Minibinder mutations against a Bacteroidota PIN domain protein

A helical phenylalanine of the target, a PIN domain protein from Bacteroidota, formed a greasy patch with nearby leucines in an otherwise largely acidic site. The starting design, a 65-residue minibinder, met this site with two helices. Nothing was measured experimentally: all structures and effects on binding were computed predictions.

Target sequence: MKLRVYIDTSVVGGYFDEEFEDVTKLFFDRVFKKDFLVYFSEVSEAELSLAPDFVKDLKSKIPIDCYRFLELDDESRELAETYINEKVLGKASLDDAFHIAVATVNRLDVLVSWNFKHIVNYDKIKLFNSINLRLGYPLIEIRSPKEFVRYESND

Starting binder sequence: SLEEIMATLDPDFTTAYASLMAALKADDESDDGEEKAELDKLIPILIDEFFDVPKQKRAVRRAMQ

Structure prediction before any mutation:
Amino acid sequence: MKLRVYIDTSVVGGYFDEEFEDVTKLFFDRVFKKDFLVYFSEVSEAELSLAPDFVKDLKSKIPIDCYRFLELDDESRELAETYINEKVLGKASLDDAFHIAVATVNRLDVLVSWNFKHIVNYDKIKLFNSINLRLGYPLIEIRSPKEFVRYESND
Amino acid sequence: SLEEIMATLDPDFTTAYASLMAALKADDESDDGEEKAELDKLIPILIDEFFDVPKQKRAVRRAMQ
Repeated sequence: MKLRVYIDTSVVGGYFDEEFEDVTKLFFDRVFKKDFLVYFSEVSEAELSLAPDFVKDLKSKIPIDCYRFLELDDESRELAETYINEKVLGKASLDDAFHIAVATVNRLDVLVSWNFKHIVNYDKIKLFNSINLRLGYPLIEIRSPKEFVRYESND
Repeated sequence: SLEEIMATLDPDFTTAYASLMAALKADDESDDGEEKAELDKLIPILIDEFFDVPKQKRAVRRAMQ
């Protein structure tokens, strides 16, 4: 059974970012080999619609049989708004809250992101998961691409 | 820019997202109580629009299949 991996748009952009591209390319090598299922959502689509064409082109190269798309439903909206209302994220980061909420509601195995400020943040992850547990959701695993590829390479 | 935000309330998903994010940023940065009160009225409308546009797009897509 393949791992179910949600990525935010920062991972797609990281493929072209000098700071992150080496690790991000290792991550995408595994995607192109179909080693796991990669999940996007309507939030990802909205963000990518504003991105340069070369970023959109990378997404289009993902093999269709490992690509998955998640709708942004009312349950995900309510959870994201809970993260905002409880001050885990500021209102201006509602899109980041949507990413975490969608991945949590759909019970994905891991969320992978380069967003250290709002997503891959130790104190915030504890707060997200405190809310998740209280509301009856599973804990969400959150990793940077660097942490994710290092974990996979150990096996 | 409240007027600019209202003018971009086209149901296009990209525009709905951009309008929502702009309003949230304006609210976060504002020190003007009247501006914040107007944004507090607008933001729920923009959130609803952001969610409703893809629902409409999915319904059209299914009807064409």

Each mutant was made from the current lead, initially the starting design, and compared with it. Mutations always refer to the binder.

1. F50Y added a hydroxyl to Phe50 in binder helix 2, which rested against the target's Leu72 and Phe98. With F50Y, the binder was predicted to grip the target worse, and the mutation was dropped. The mutant could not be placed reliably on the target. A hydroxyl may be costly to bury among these nonpolar side chains.

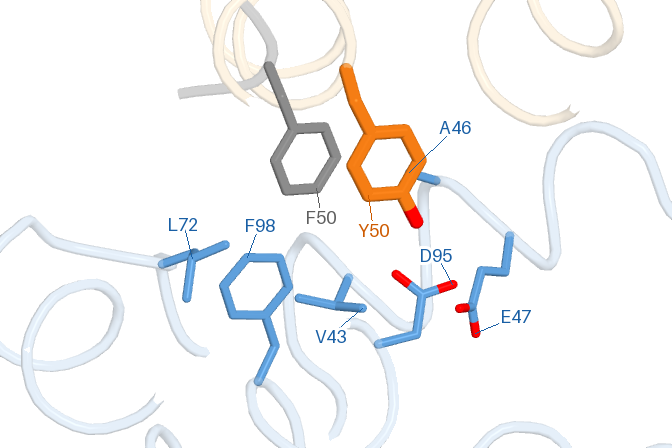
F50Y near the target's Ala46, Leu72 and Phe98, with the old side chain gray, the new one orange and target residues blue. In every panel, a dashed line is a polar contact in that particular model; the text goes by what most predictions agree on, which may be fewer bonds.

2. L20Y+L24E+P54D changed Leu20, which grazed the target's Leu94, Leu24, which lay against its Lys91 and Leu94, and Pro54, which met its Glu42. The predicted affinity trailed that of the current lead, which was kept. No dependable binding mode emerged. Charge beside Leu94, repulsion from Glu42 or the bulk of tyrosine could each have contributed.

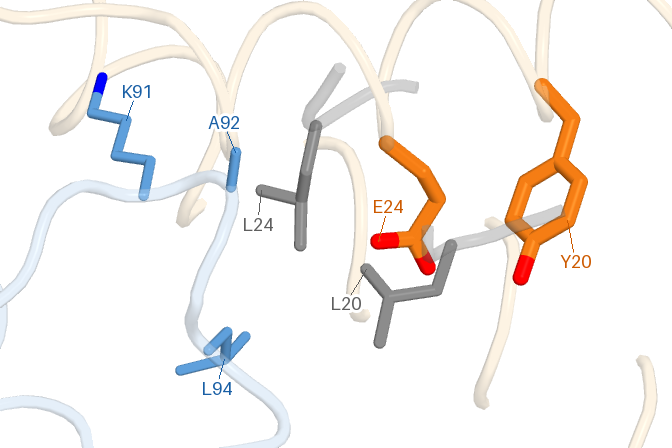
L20Y+L24E laid onto the earlier design's pose, near the target's Lys91, Ala92 and Leu94.

3. D27E+K57R replaced Asp27 in helix 1, salt-bridged to the target's Lys91, and Lys57 in helix 2, which had no lasting partner. When both were introduced, predicted binding improved greatly, and this mutant became the current lead. Glu27 held no stable contact, but Arg57 formed a salt bridge with the target's Glu45. The binder's Phe13 also reached Glu45, and its Phe50 reached Ala46. Arginine's broad charged group plausibly suited this acidic helix, although neither mutation was tested alone.

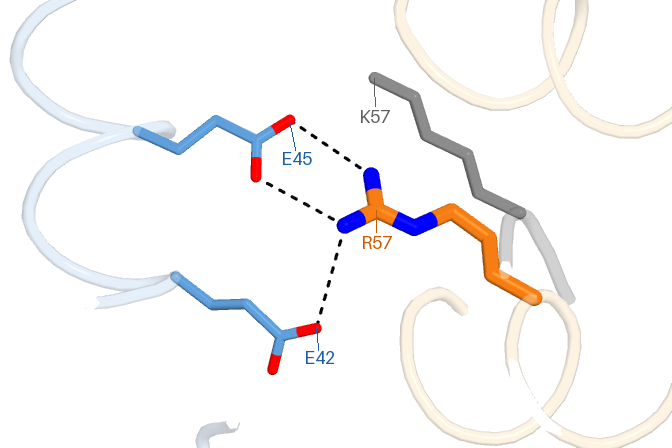
K57R beside the target's Glu42 and Glu45.

4. F13Y+L20F+I47M altered Phe13, which covered the target's Glu42, Glu45 and Ala46, along with Leu20 and Ile47, which touched its Leu94, the former only lightly. With these mutations, the modelled grip was far worse, and they were discarded. The complex was too uncertain for contacts to be read. Reshaping both residues beside Leu94 may have spoiled the fit, but the added hydroxyl could also have mattered.

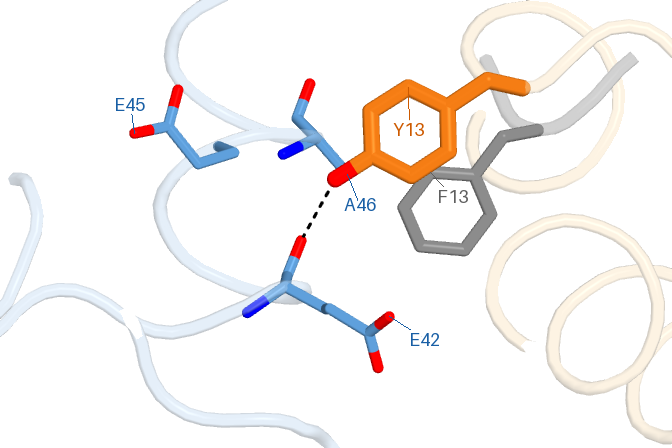
F13Y beside the target's Glu42, Glu45 and Ala46.

5. S19A removed the hydroxyl of Ser19, a helix 1 residue with no persistent target contact. The predicted affinity exceeded that of the current lead, and S19A was carried forward. Ala19 made no lasting contact either, so the interface did not explain the gain. Alanine favors helices more than serine does and may have steadied helix 1.

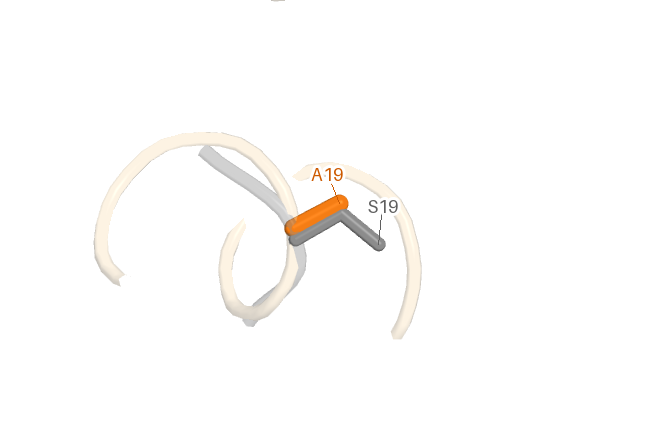
S19A, with no target residue close enough to be drawn.

6. L24M+F51V changed Leu24, against the target's Lys91 and Leu94, and Phe51, which sat among its Leu72, Arg77 and Phe98. When the pair was introduced, computed binding declined sharply, and the lead stood. The mutant had no trustworthy placement. Valine probably could not fill the space left by the ring, though the more flexible methionine may have shared the blame.

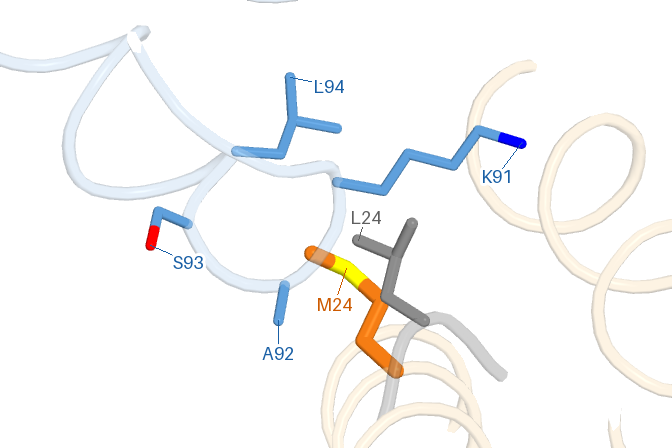
L24M near the target's Lys91, Ala92 and Leu94.

7. M21Y+D48E replaced Met21, which leaned on the target's Asp95, and Asp48, salt-bridged to its Arg77. With this pair, the binder was predicted to hold the target much less well, and neither mutation was kept. Its position on the target was unresolved. A rigid ring might have crowded Asp95, or the longer acid might have met Arg77 poorly despite keeping its charge.

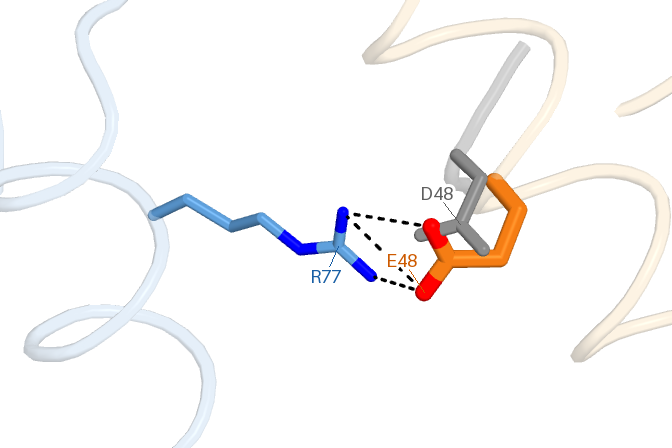
D48E beside the target's Arg77.

8. L24I+E27R+K55A altered Leu24, against the target's Lys91 and Leu94, Glu27, now brushing Lys91, and Lys55, salt-bridged to the target's Asp74. The expected affinity fell far short of the current lead's, so the mutant was set aside. No reliable complex was obtained. Possible causes included like charges meeting at Lys91, removal of Asp74's partner and the different branching of isoleucine.

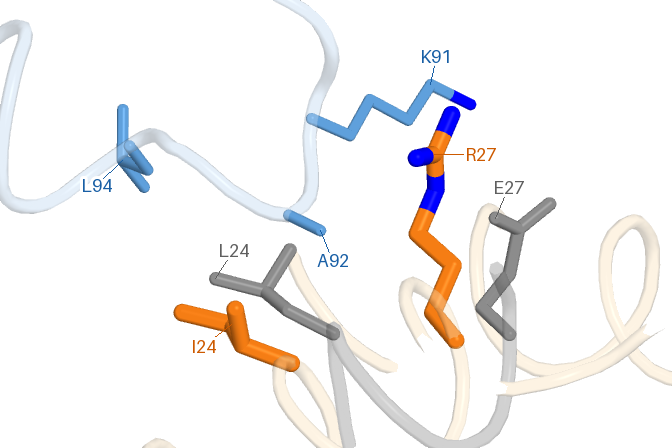
L24I+E27R laid onto the earlier design's pose, near the target's Lys91, Ala92 and Leu94.

9. Y17M replaced Tyr17 in helix 1, whose ring lay across the target's Ala46, Glu47 and Leu50 while its hydroxyl hydrogen-bonded to Asp95. When Y17M was introduced, predicted binding dropped steeply, and tyrosine was retained. The model no longer docked convincingly. Methionine lacked both ring and hydroxyl, and a thin, flexible chain probably covered this helix face poorly.

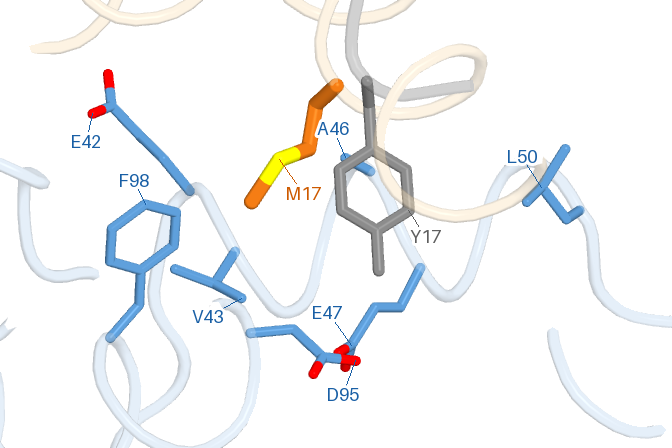
Y17M among the target's Ala46, Glu47, Leu50 and Asp95.

10. L24M+F51Q+R58M changed Leu24, at the target's Lys91 and Leu94, Phe51, at its Leu72, Arg77 and Phe98, and Arg58, salt-bridged to its Glu42 and Glu71. With these mutations, the computed grip was much weaker, and the lead was unchanged. The binding mode was uncertain. A polar amide in the greasy patch and a lost charge between glutamates were both plausible penalties, and L24M again could not be judged separately.

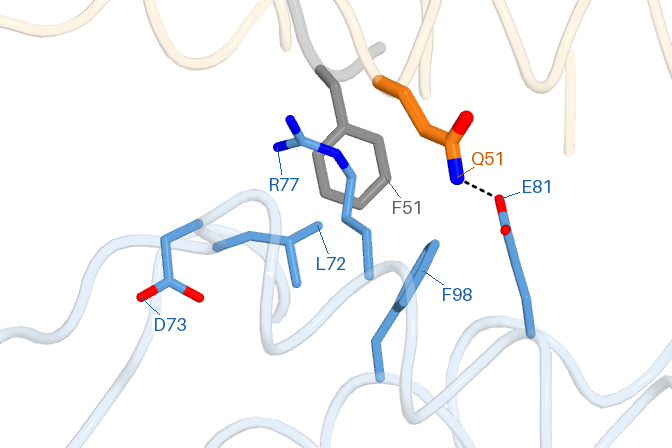
F51Q near the target's Leu72, Arg77 and Phe98.

11. D28E lengthened Asp28 in helix 1, which touched Ala92 in a target loop. The predicted affinity roughly equalled that of the current lead, and the mutation was not adopted. Glu28 still touched Ala92. With no salt bridge to keep aligned, this position apparently accepted either length of acid.

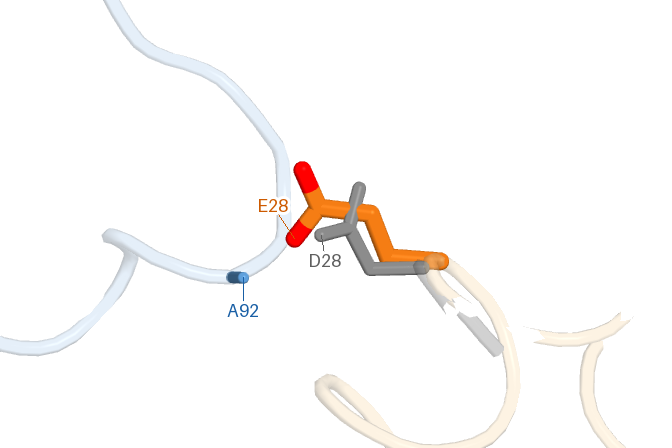
D28E beside the target's Ala92.

12. D48H replaced Asp48, the helix 2 partner of the target's Arg77. When it was introduced, modelled binding declined greatly, and aspartate stayed. His48 found no stable partner, and the binder shifted. Its Tyr17 left the target's Leu50, met Val43 and hydrogen-bonded to Glu47. Binder Thr14 no longer nestled against Ser49, and binder Asp40 lost a salt bridge to Lys91. The charge pair at Arg77 therefore seemed to help position the whole binder, something a largely neutral histidine could not do.

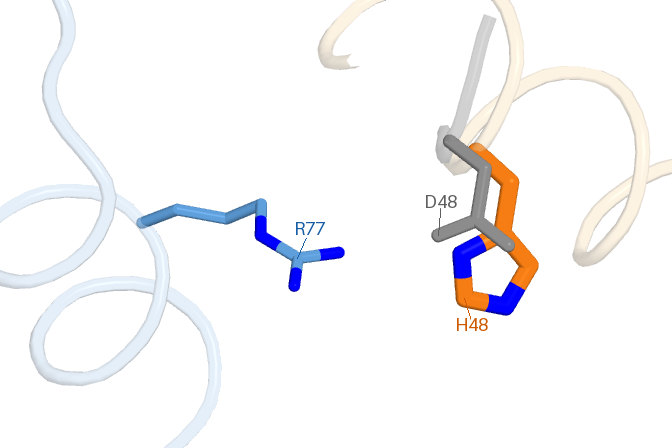
D48H beside the target's Arg77.

13. F13N+F51I+R58G replaced Phe13, on the target's Glu42, Glu45 and Ala46, Phe51, at its Leu72, Arg77 and Phe98, and Arg58, paired with its Glu42 and Glu71. With this set, the predicted hold on the target was far poorer, and it was rejected. No credible arrangement was found. Losing both rings and the charge while putting glycine into a helix left too many possible causes to single one out.

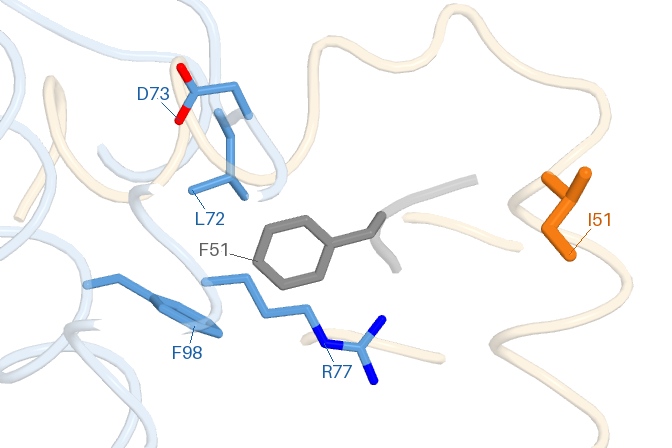
F51I laid onto the earlier design's pose, near the target's Leu72, Arg77 and Phe98.

14. I47Q made Ile47, a helix 2 residue resting on the target's Leu94, polar. The computed affinity about matched that of the current lead, which was retained. Gln47 kept the Leu94 contact and hydrogen-bonded to the target's Glu81. The binder's Arg58 traded its salt bridges for a hydrogen bond to the Leu72 backbone, while its Arg61 paired with Glu71 and its Ala18 met Leu50. Gains and losses may have cancelled, with glutamine suiting the border between nonpolar and charged surface.

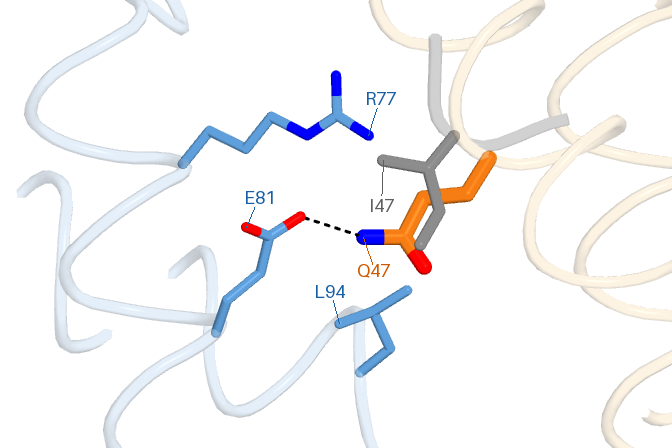
I47Q near the target's Arg77, Glu81 and Leu94.

15. L20F enlarged Leu20 in helix 1, which only skimmed the target's Leu94. When L20F was introduced alone, predicted binding fell markedly, and leucine was kept. The mutant could not be positioned with any certainty. Mutants 2 and 4 had also carried a ring here and fared worse, suggesting too little room for one, either at the interface or between the binder's helices.

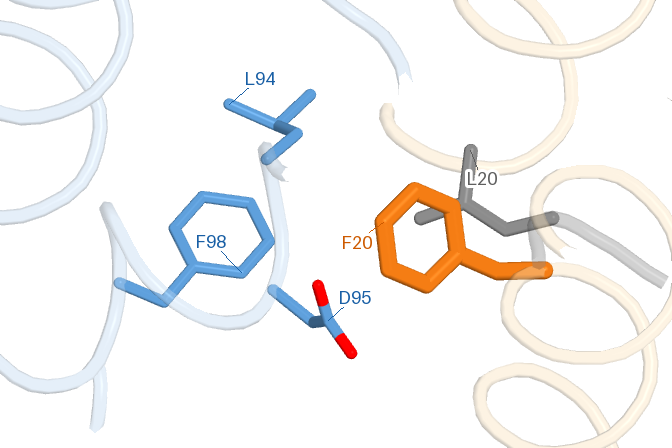
L20F near the target's Leu94, Asp95 and Phe98.

16. I47P+F50G+F51L altered Ile47, on the target's Leu94, Phe50, on its Ala46, Leu72 and Phe98, and Phe51, on its Leu72, Arg77 and Phe98. With these mutations, the binder was expected to grip far worse, and none was kept. The modelled complex was unreliable. Proline and glycine probably destabilized helix 2, while removing the rings would have uncovered the greasy patch.

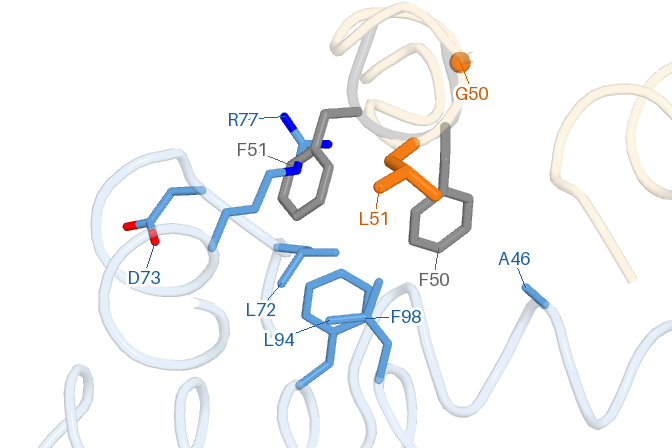
F51L+F50G near the target's Ala46, Leu72, Arg77 and Phe98.

17. Y17F+E38R+P54L changed Tyr17, which lay on the target's Ala46, Glu47 and Leu50 and hydrogen-bonded to its Asp95, Glu38, which had no regular partner, and Pro54, by now only grazing the target's Glu42. The predicted affinity far exceeded that of the current lead, and all three were adopted. Phe17 kept the ring contacts without the hydrogen bond, Leu54 settled against Glu42 and Leu72, and Arg38 stayed unpartnered. The binder's Ala18 reached Leu50, its Arg58 bonded to the Leu72 backbone and its Arg61 paired with Glu45. Meanwhile, binder Phe13 and Arg57 lost Glu42, and Phe50 lost Phe98. Leucine may have added nonpolar contact and relieved a proline-strained helix, and Arg38 may have eased repulsion from the acidic target, but no mutation was isolated.

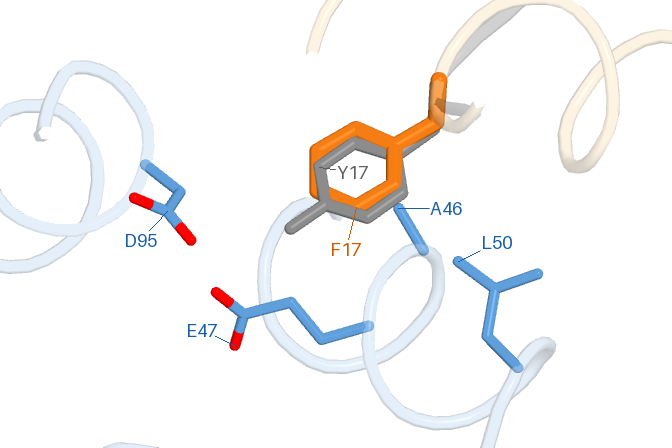
Y17F among the target's Ala46, Glu47, Leu50 and Asp95.

The best design was mutant 17, carrying Y17F+S19A+D27E+E38R+P54L+K57R. It was predicted to bind far better than the starting design, with a confidently modelled interface.

Final binder sequence: SLEEIMATLDPDFTTAFAALMAALKAEDESDDGEEKARLDKLIPILIDEFFDVLKQRRAVRRAMQ

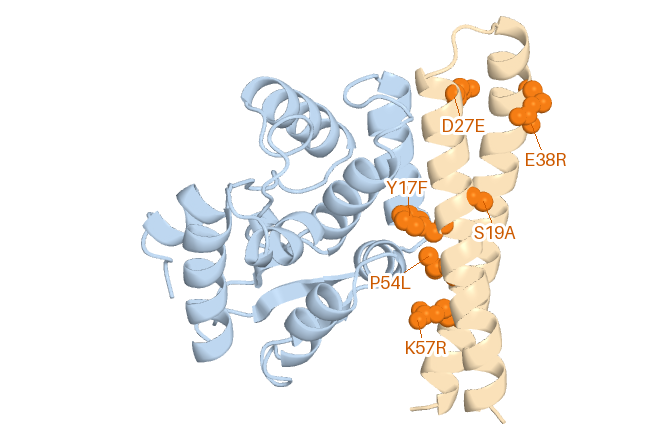
The whole final complex, with the target pale blue, the binder pale orange and side chains that differ from the start as orange spheres.

Overall, the predictions favored a nonpolar center bordered by matched charges. Binder position 17 needed a ring over the target's Ala46, Glu47 and Leu50, but could do without a hydroxyl. Phenylalanine was preferred to tyrosine at 50. Phe51 on the target's Leu72, Arg77 and Phe98, Phe13 on its Ala46 and Leu24 on its Leu94 also appeared worth keeping, though they were only changed in combinations. Leu54 extended the nonpolar contact, and Ala19 helped from outside the interface.

At the border, the predictions favored aspartate at binder position 48 opposite the target's Arg77. The best model also set Glu27 and Asp40 against the target's Lys91, Lys55 against its Asp74, and arginines at 57, 58, 61 and 62 along its Glu42, Glu45 and Glu71. Binder position 28 tolerated glutamate, and 47 tolerated glutamine. The clearest things to avoid were a ring at 20, loss of the ring at 17, a hydroxyl at 50 and loss of the acid at 48.